A nanobody against an acyl-CoA thioester hydrolase

The starting design is a nanobody that lies across several strands of an acyl-CoA thioester hydrolase from Actinomycetes, with its CDR3 reaching the neighbouring loops.

Target sequence: MTELPRRDPESGLPFAEVTRRIEWSDTDASGHHHNSVVWRFVESCEAQLFRELGYLESYFNGAPRVHQTVDYENKLYFGQNTTTKVGLTKVGNSSLSFWFELWGEEQGDRPRRRAASGRFVTVHVAQGTETAIPWPDDLRQALLGTATSD

Starting nanobody: EVQLVESGGGLVQPGGSLRLSCAASGFTEDILFMSWVRQAPGKGLEWVATIFLDDGATDYVDSVKGRFTISRDNAKKSLYLQMNSLRAEDTAVYYCAAFDEGSHGTFLGFPYRGQGTLVTVSS

Structure prediction before any mutation:
């Protein structure tokens, strides 16, 4: 078993994966997914990443998104299994930059295809302010894979 | 002092091309991403394109995909927007925008934006 979170072998930066199936509530009248599905699945995977790092509460206590982009590439269908991936591209002093992908897995005659991809950036802010502050050192070390071992 | 200075706007016929430039200076923190945004007459700001400076990834609003290309010259700290196959709907003031490590974060927009360069697409 690999240790969690998994890390990109080239960058050393962490990523997480979440699998879930498209349910009726995820579709519109045409039987295709809503755009909101992408953001909900990405946010769930973002949470999973910080859960695996052990910093879920610390991270979400002051990490608003300041920019996000998405390409909607292929549709997802009721009952289709999906894989969401979220990982880091950069650990800044007061920011985190992320990539994401959402894949629709093979379903009947439909081959595995990427449904969406993109980027987002979050910034650490003190609660009740709009001023960026540094991430805690222990979180930075966990993200970079340089956390102190005993 | 941080400055962003746009240039390259002008009058062009439909189907024509322009290349916008943005000179960035005075940044003491790492720039995370840079963008082009535009404002058509009587309308609000519309995001056009972003380039992420860490790996060079780009993205575009759907209406310009395949026609516009965002790029940068890392050595000169310049941002560019190559605009091809221009349409009347592309008429706007185009702004260069940047977000750096020291910027405070909300969902409001870019902390640094230039004064803009006018692009008019007309026959």
């Amino acid at each position: 078993m690999t240790e969690l979170p998994r890390r990109d072998p080239e960058s050393g930066l962490p990523f997480a994966e979440v699998t879930r199936r498209i349910e009726w509530s995820d579709t519109d009248a045409s039987g295709h997914h809503h755009n909101s599905v992408v953001w909900r699945f990405v946010e769930s995977c973002e949470a999973q990443l910080f859960r695996e790092l052990g910093y879920l509460e610390s991270y979400f206590n002051g990490a608003p998104r300041v920019h996000q982009t998405v390409d909607y590439e292929n549709k997802l269908y009721f009952g289709q299994n999906t894989t969401t991936k979220v990982g880091l591209t950069k650990v800044g002093n007061s920011s985190l930059s992320f990539w994401f992908e959402l894949w629709g897995e093979e379903q009947g005659d439909r081959p595995r295809r990427r449904a969406a991809s993109g980027r987002f950036v979050t910034v650490h802010v003190a609660q009740g302010t709009e001023t960026a502050i540094p991430w805690p050192d222990d979180l930075r070390q966990a993200l970079l894979g340089t956390a102190t071992s005993d | 002092e941080v400055q962003l200075v746009e240039s390259g706007g002008g009058l062009v016929q439909p189907g024509g091309s322009l290349r916008l430039s943005c000179a960035a200076s005075g940044f003491t923190e790492d720039i995370l991403f840079m963008s082009w945004v535009r404002q058509a007459p009587g309308k609000g700001l519309e995001w056009v394109a972003t380039i992420f400076l860490d790996d060079g990834a780009t993205d575009y609003v759907d209406s310009v995909k395949g026609r516009f290309t965002i790029s940068r010259d890392n050595a000169k700290k310049s941002l560019y927007l190559q605009m091809n196959s221009l349409r009347a709907e592309d008429t706007a003031v185009y702004y260069c925008a940047a977000f750096d490590e020291g910027s405070h974060g909300t969902f409001l927009g870019f902390p640094y934006r230039g004064q803009g360069t006018l692009v008019t697409v007309s026959s």

Residues are numbered sequentially along each chain, not by an antibody scheme. The nanobody's F33, F52 and F99 rest on a patch formed by target V66, H67, T69, R119, V121 and V123. Around them, its D30, D55 and K65 form salt bridges with target K90, R119 and D71, respectively. All structures and outcomes here are computed predictions, judged at the interface, rather than measurements. Each candidate adds mutations to the parent, the best nanobody so far.

The first candidate is E101Q in CDR3. E101 lies against target G92 and N93 and hydrogen-bonds to target S95 and the backbone of N93 and S94. Predicted affinity is lower. No reliable pose emerges, but a charged carboxylate probably accepts this cluster of hydrogen bonds better than a neutral amide.

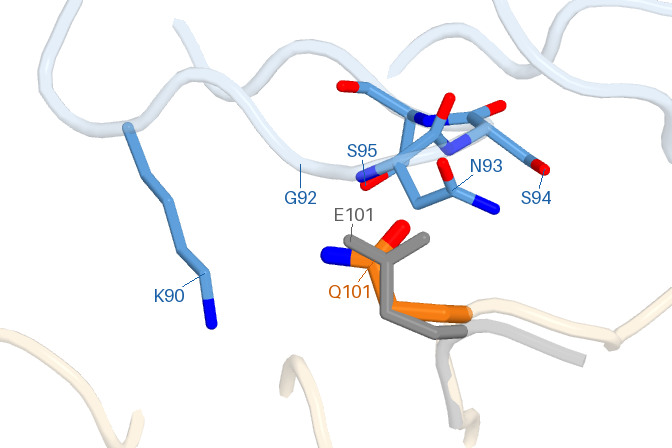
E101Q beside target N93, S94 and S95, with the old side chain gray, the new one orange and target residues blue. The close-ups each come from a single predicted structure, whose polar contacts are dashed; the text counts only contacts that most of the models share.

D54S+H104L alters two loops. D54 in CDR2 hydrogen-bonds to target T89 and leans on K90, while H104 in CDR3 touches target T131. By the model, this candidate is far more likely to bind, and it becomes the parent. S54 keeps both contacts and adds packing against target T89, and L104 settles on target V123. The nanobody's F52 gains target V121, though its G105 loses a backbone hydrogen bond to target E130. Better nonpolar packing may explain the gain, but neither mutation can be credited alone.

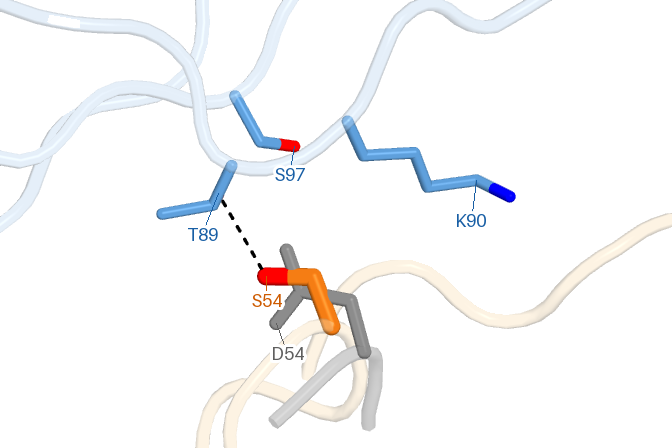
D54S beside target T89, K90 and S97.

In F33K+D55M, the CDR1 ring that covers target H67 and V121 is replaced, along with the CDR2 acid paired with target R119. Predicted affinity is much lower, and the nanobody cannot be placed with confidence. Burying a lysine and giving up a salt bridge could each be costly.

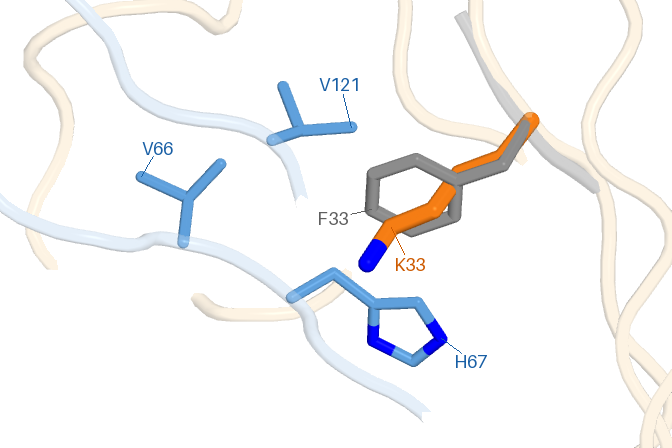
F33K beside target V66, H67 and V121.

D55W+F107D changes the same partner of target R119, together with F107 in CDR3, which in this parent touches target P64, V66 and E130. The model finds binding far less likely and offers no dependable pose. Tryptophan cannot form the salt bridge, and aspartate probably suits neither the nonpolar neighbours nor the acidic one.

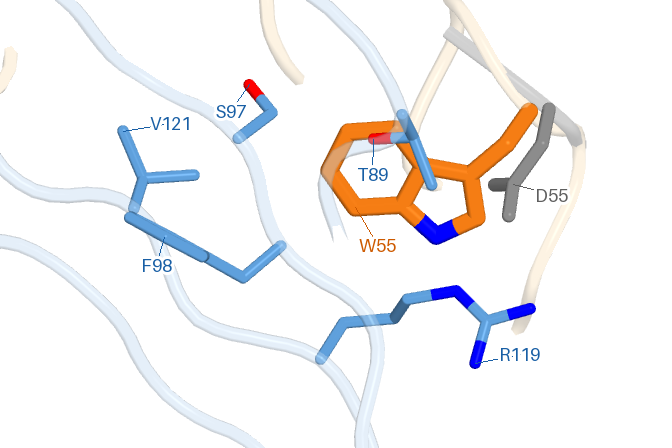
D55W beside target T89, S97 and R119.

L32D+F99E puts acids where L32 in CDR1 meets target K90 and S95, and where F99 in CDR3 meets target V66. Predicted affinity falls sharply. The new contacts are uncertain, but the cost of stripping water from two acids may outweigh any attraction to target K90.

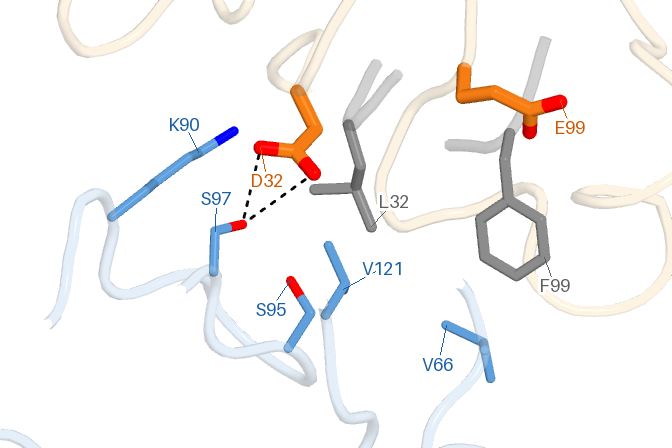
L32D+F99E with target V66, K90 and S95.

G102N adds a side chain at a CDR3 position that has no consistent contact with the target. The candidate is less likely to bind, by the model. N102 finds no steady partner either, and the nanobody's F52 loses target V121. Local contacts do not explain the result, though glycine may permit a loop shape that asparagine disturbs.

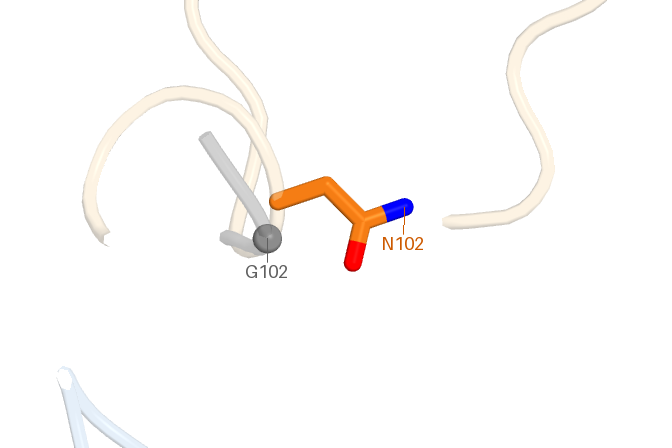
G102N, with no target residue near enough to be drawn.

S54Q lengthens the CDR2 residue that hydrogen-bonds to target T89 and sits against both T89 and K90. Predicted affinity is lower. Q54 retains only the contact with target K90, and the bridge from nanobody K65 to target D71 disappears. Glutamine seems too long to place its polar group where serine does.

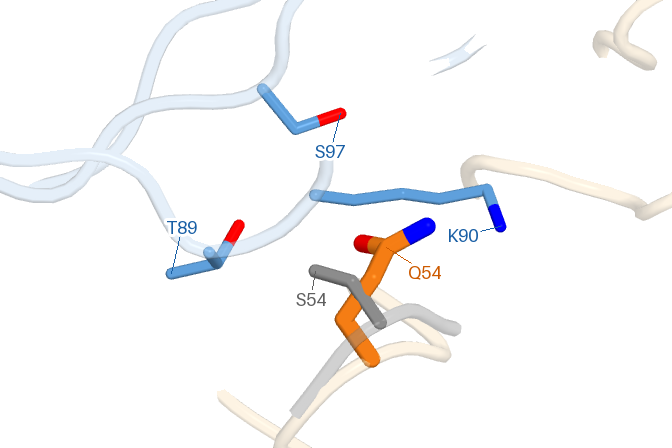
S54Q beside target T89 and K90.

S54N+D55I changes adjacent residues, the first touching target T89 and K90 and the second paired with target R119. Binding is far less likely in the model, with no trustworthy pose. Isoleucine's inability to pair with arginine is a plausible cause, although the asparagine may contribute.

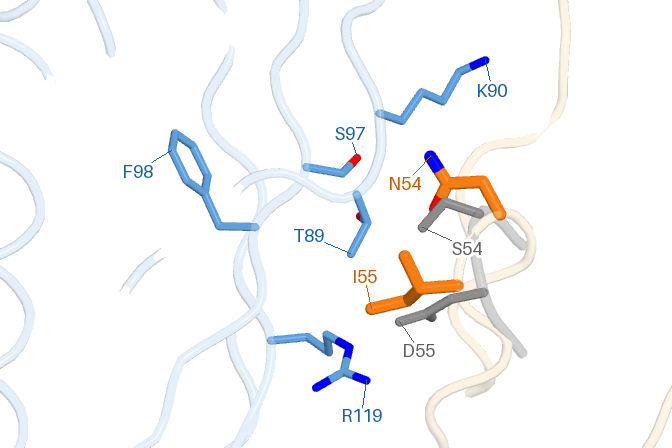
S54N+D55I with target T89, K90 and R119.

L32Y+D59N enlarges the leucine beside target K90 and S95 and neutralizes a CDR2 aspartate that touches target T69, close to the like-charged target D71. Predicted affinity is much lower, and the pose is unresolved. Any relief of repulsion appears insufficient, perhaps because tyrosine crowds the leucine's site.

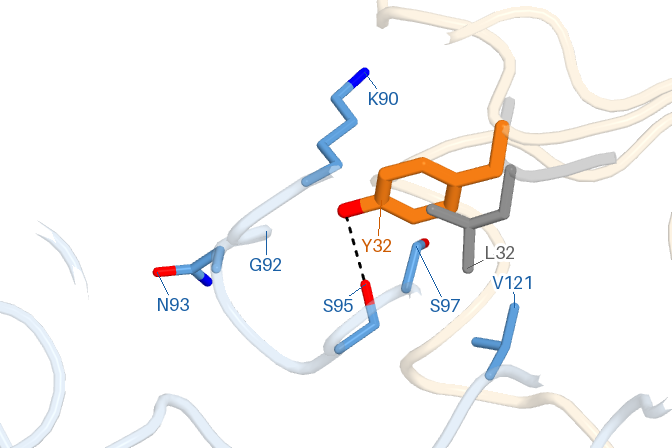
L32Y beside target K90, G92 and S95.

F33N+S54W shrinks the residue over target H67 and V121 and enlarges the one at target T89 and K90. The model rates this candidate far less likely to bind and cannot seat it reliably. Asparagine probably leaves the ring's patch uncovered, while tryptophan may not fit the serine's space.

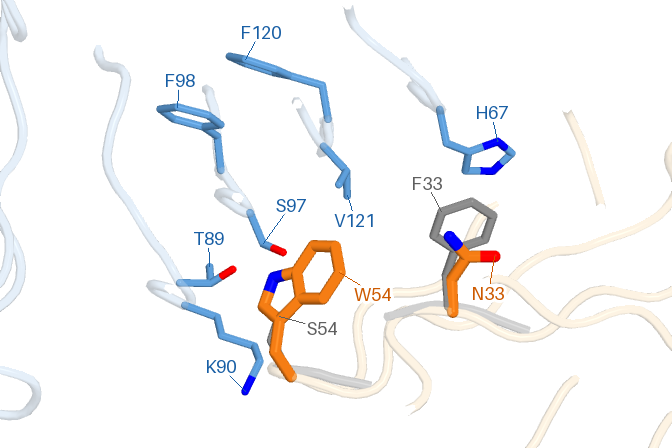
F33N+S54W with target H67, T89, K90 and V121.

A57R replaces a small CDR2 side chain that rests against target R119. Predicted affinity is much higher, and the mutation joins the parent. R57 hydrogen-bonds to the side chain and backbone of target S117 and lies against both S117 and R119. The nanobody's framework W47 regains contact with target T69, and its D59 hydrogen-bonds to that threonine and no longer sits close to target D71. These gains apparently outweigh the repulsion between two nearby arginines.

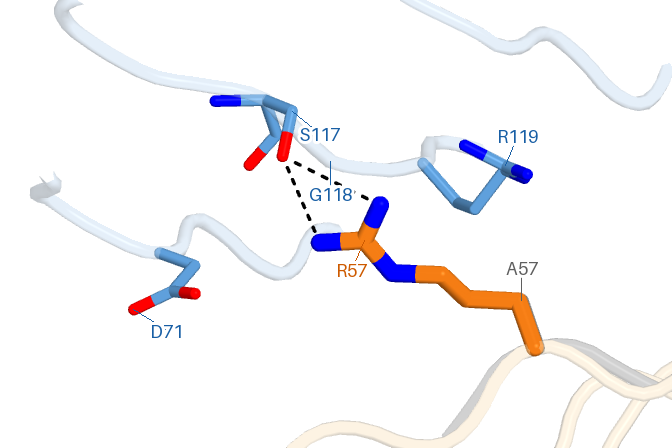
A57R beside target D71, S117 and R119.

G105L adds bulk to a CDR3 glycine that only grazes target A132. By the model, binding is far less likely. L105 reaches target V123, V125, T131 and A132, and nanobody E101 adds packing against target S95. However, the nanobody loses the contacts of F33 with target V121 and W47 with target T69, as well as the hydrogen bond from T50 to target H67. The leucine seems to win local contacts by shifting the rest of the binding face.

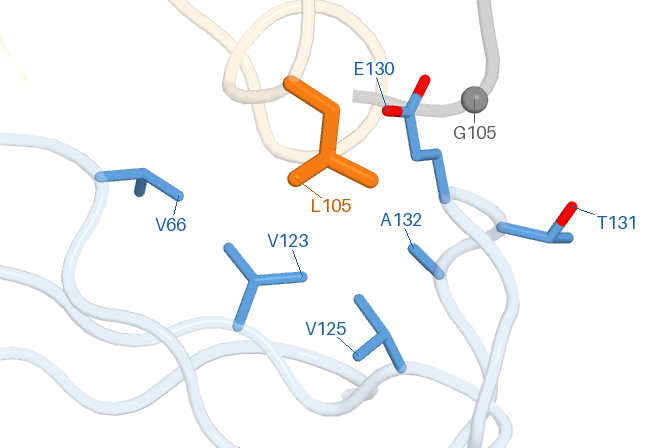
G105L among target V123, V125, T131 and A132.

S54N+D55E modestly enlarges both the serine at target T89 and K90 and the acid paired with target R119. Predicted affinity is lower. N54 bonds to the backbone of target T89, and E55 keeps the salt bridge while touching that threonine. Nanobody F107 gains target V125, but T50 and F52 lose their packing against target H67 and V121, respectively. The longer pair may nudge CDR2 out of its close fit.

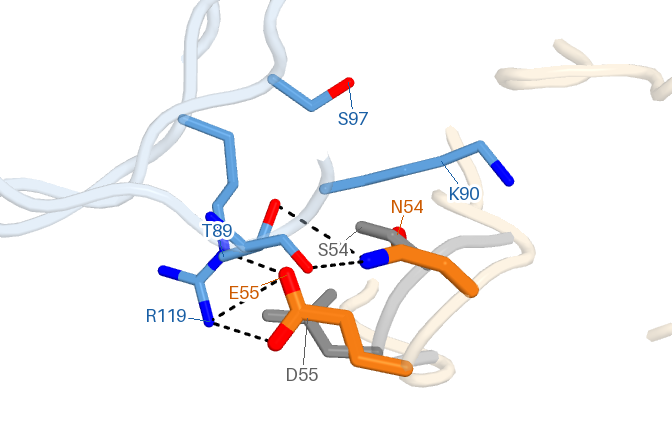
S54N+D55E with target T89, K90 and R119.

R57S+E101Q exchanges the arginine at target S117 and R119 and the glutamate bonded to target N93, S94 and S95. The modelled chance of binding is much lower, with no convincing pose. E101Q is already unfavorable alone in the starting design, and serine is probably too short to make the arginine's bonds.

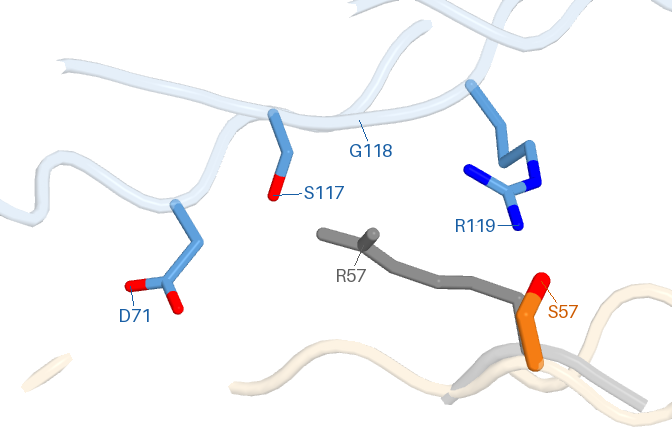
R57S beside target S117, G118 and R119.

F33W places a larger aromatic ring at the position covering target H67 and V121. Predicted affinity drops steeply. Without a reliable pose the cause is uncertain, but the site seems to select for size and shape as well as aromatic character.

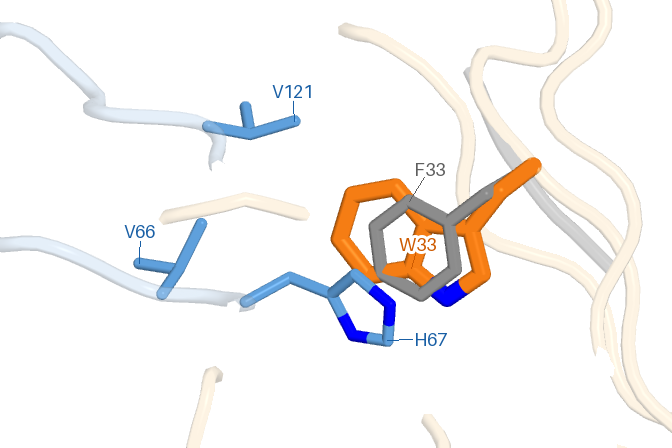
F33W beside target V66, H67 and V121.

L32D+E101H replaces the leucine against target K90 and the glutamate that engages target G92 through S95. The candidate is far less likely to bind, by the model, and its placement is unclear. Histidine is unlikely to reproduce the carboxylate's hydrogen bonds, and aspartate gives up leucine's nonpolar surface.

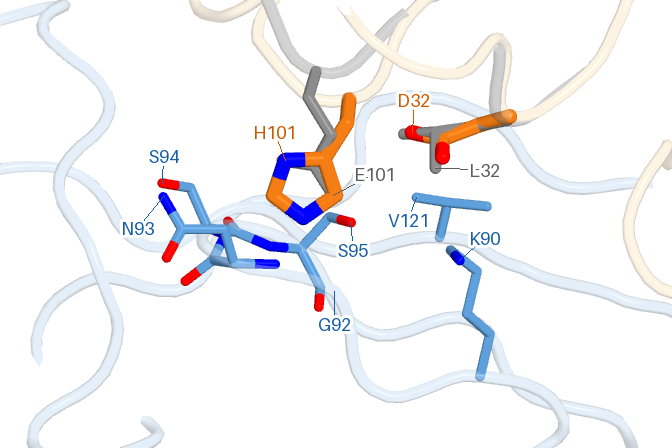
L32D+E101H with target K90, N93, S94 and S95.

The best design overall is D54S+H104L+A57R, which has a confidently modelled interface and much higher predicted affinity than the start.

Final nanobody: EVQLVESGGGLVQPGGSLRLSCAASGFTEDILFMSWVRQAPGKGLEWVATIFLSDGRTDYVDSVKGRFTISRDNAKKSLYLQMNSLRAEDTAVYYCAAFDEGSLGTFLGFPYRGQGTLVTVSS

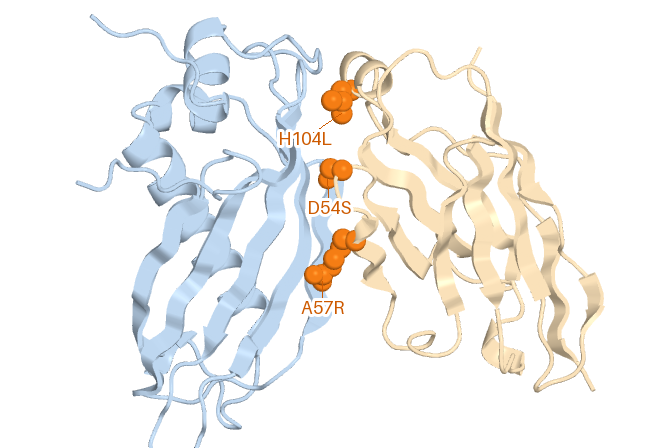
The whole final complex, with the target pale blue, the nanobody pale orange and the side chains that differ from the start as orange spheres.

The predictions favor a binder that lays closely fitted nonpolar side chains on the target's strands: F33 and F52 over target H67 and V121, F99 on target V66, L104 on target V123 and L32 against target K90. Polar anchors surround this core. The best supported, through single mutations, are a glutamate at binder position 101 for target N93 to S95 and an arginine at 57 for target S117. A small serine at 54 for target T89 and an aspartate at 55 for target R119 also appear to suit, although the evidence at binder positions 32, 55, 99 and 104 comes only from paired mutations, and F52 is never varied.

The predictions argue against placing charges on the nonpolar contacts, enlarging the ring at binder position 33, lengthening the side chains at 54 and 55, and adding bulk at glycines 102 and 105. They favor a new contact when it leaves the central packing intact.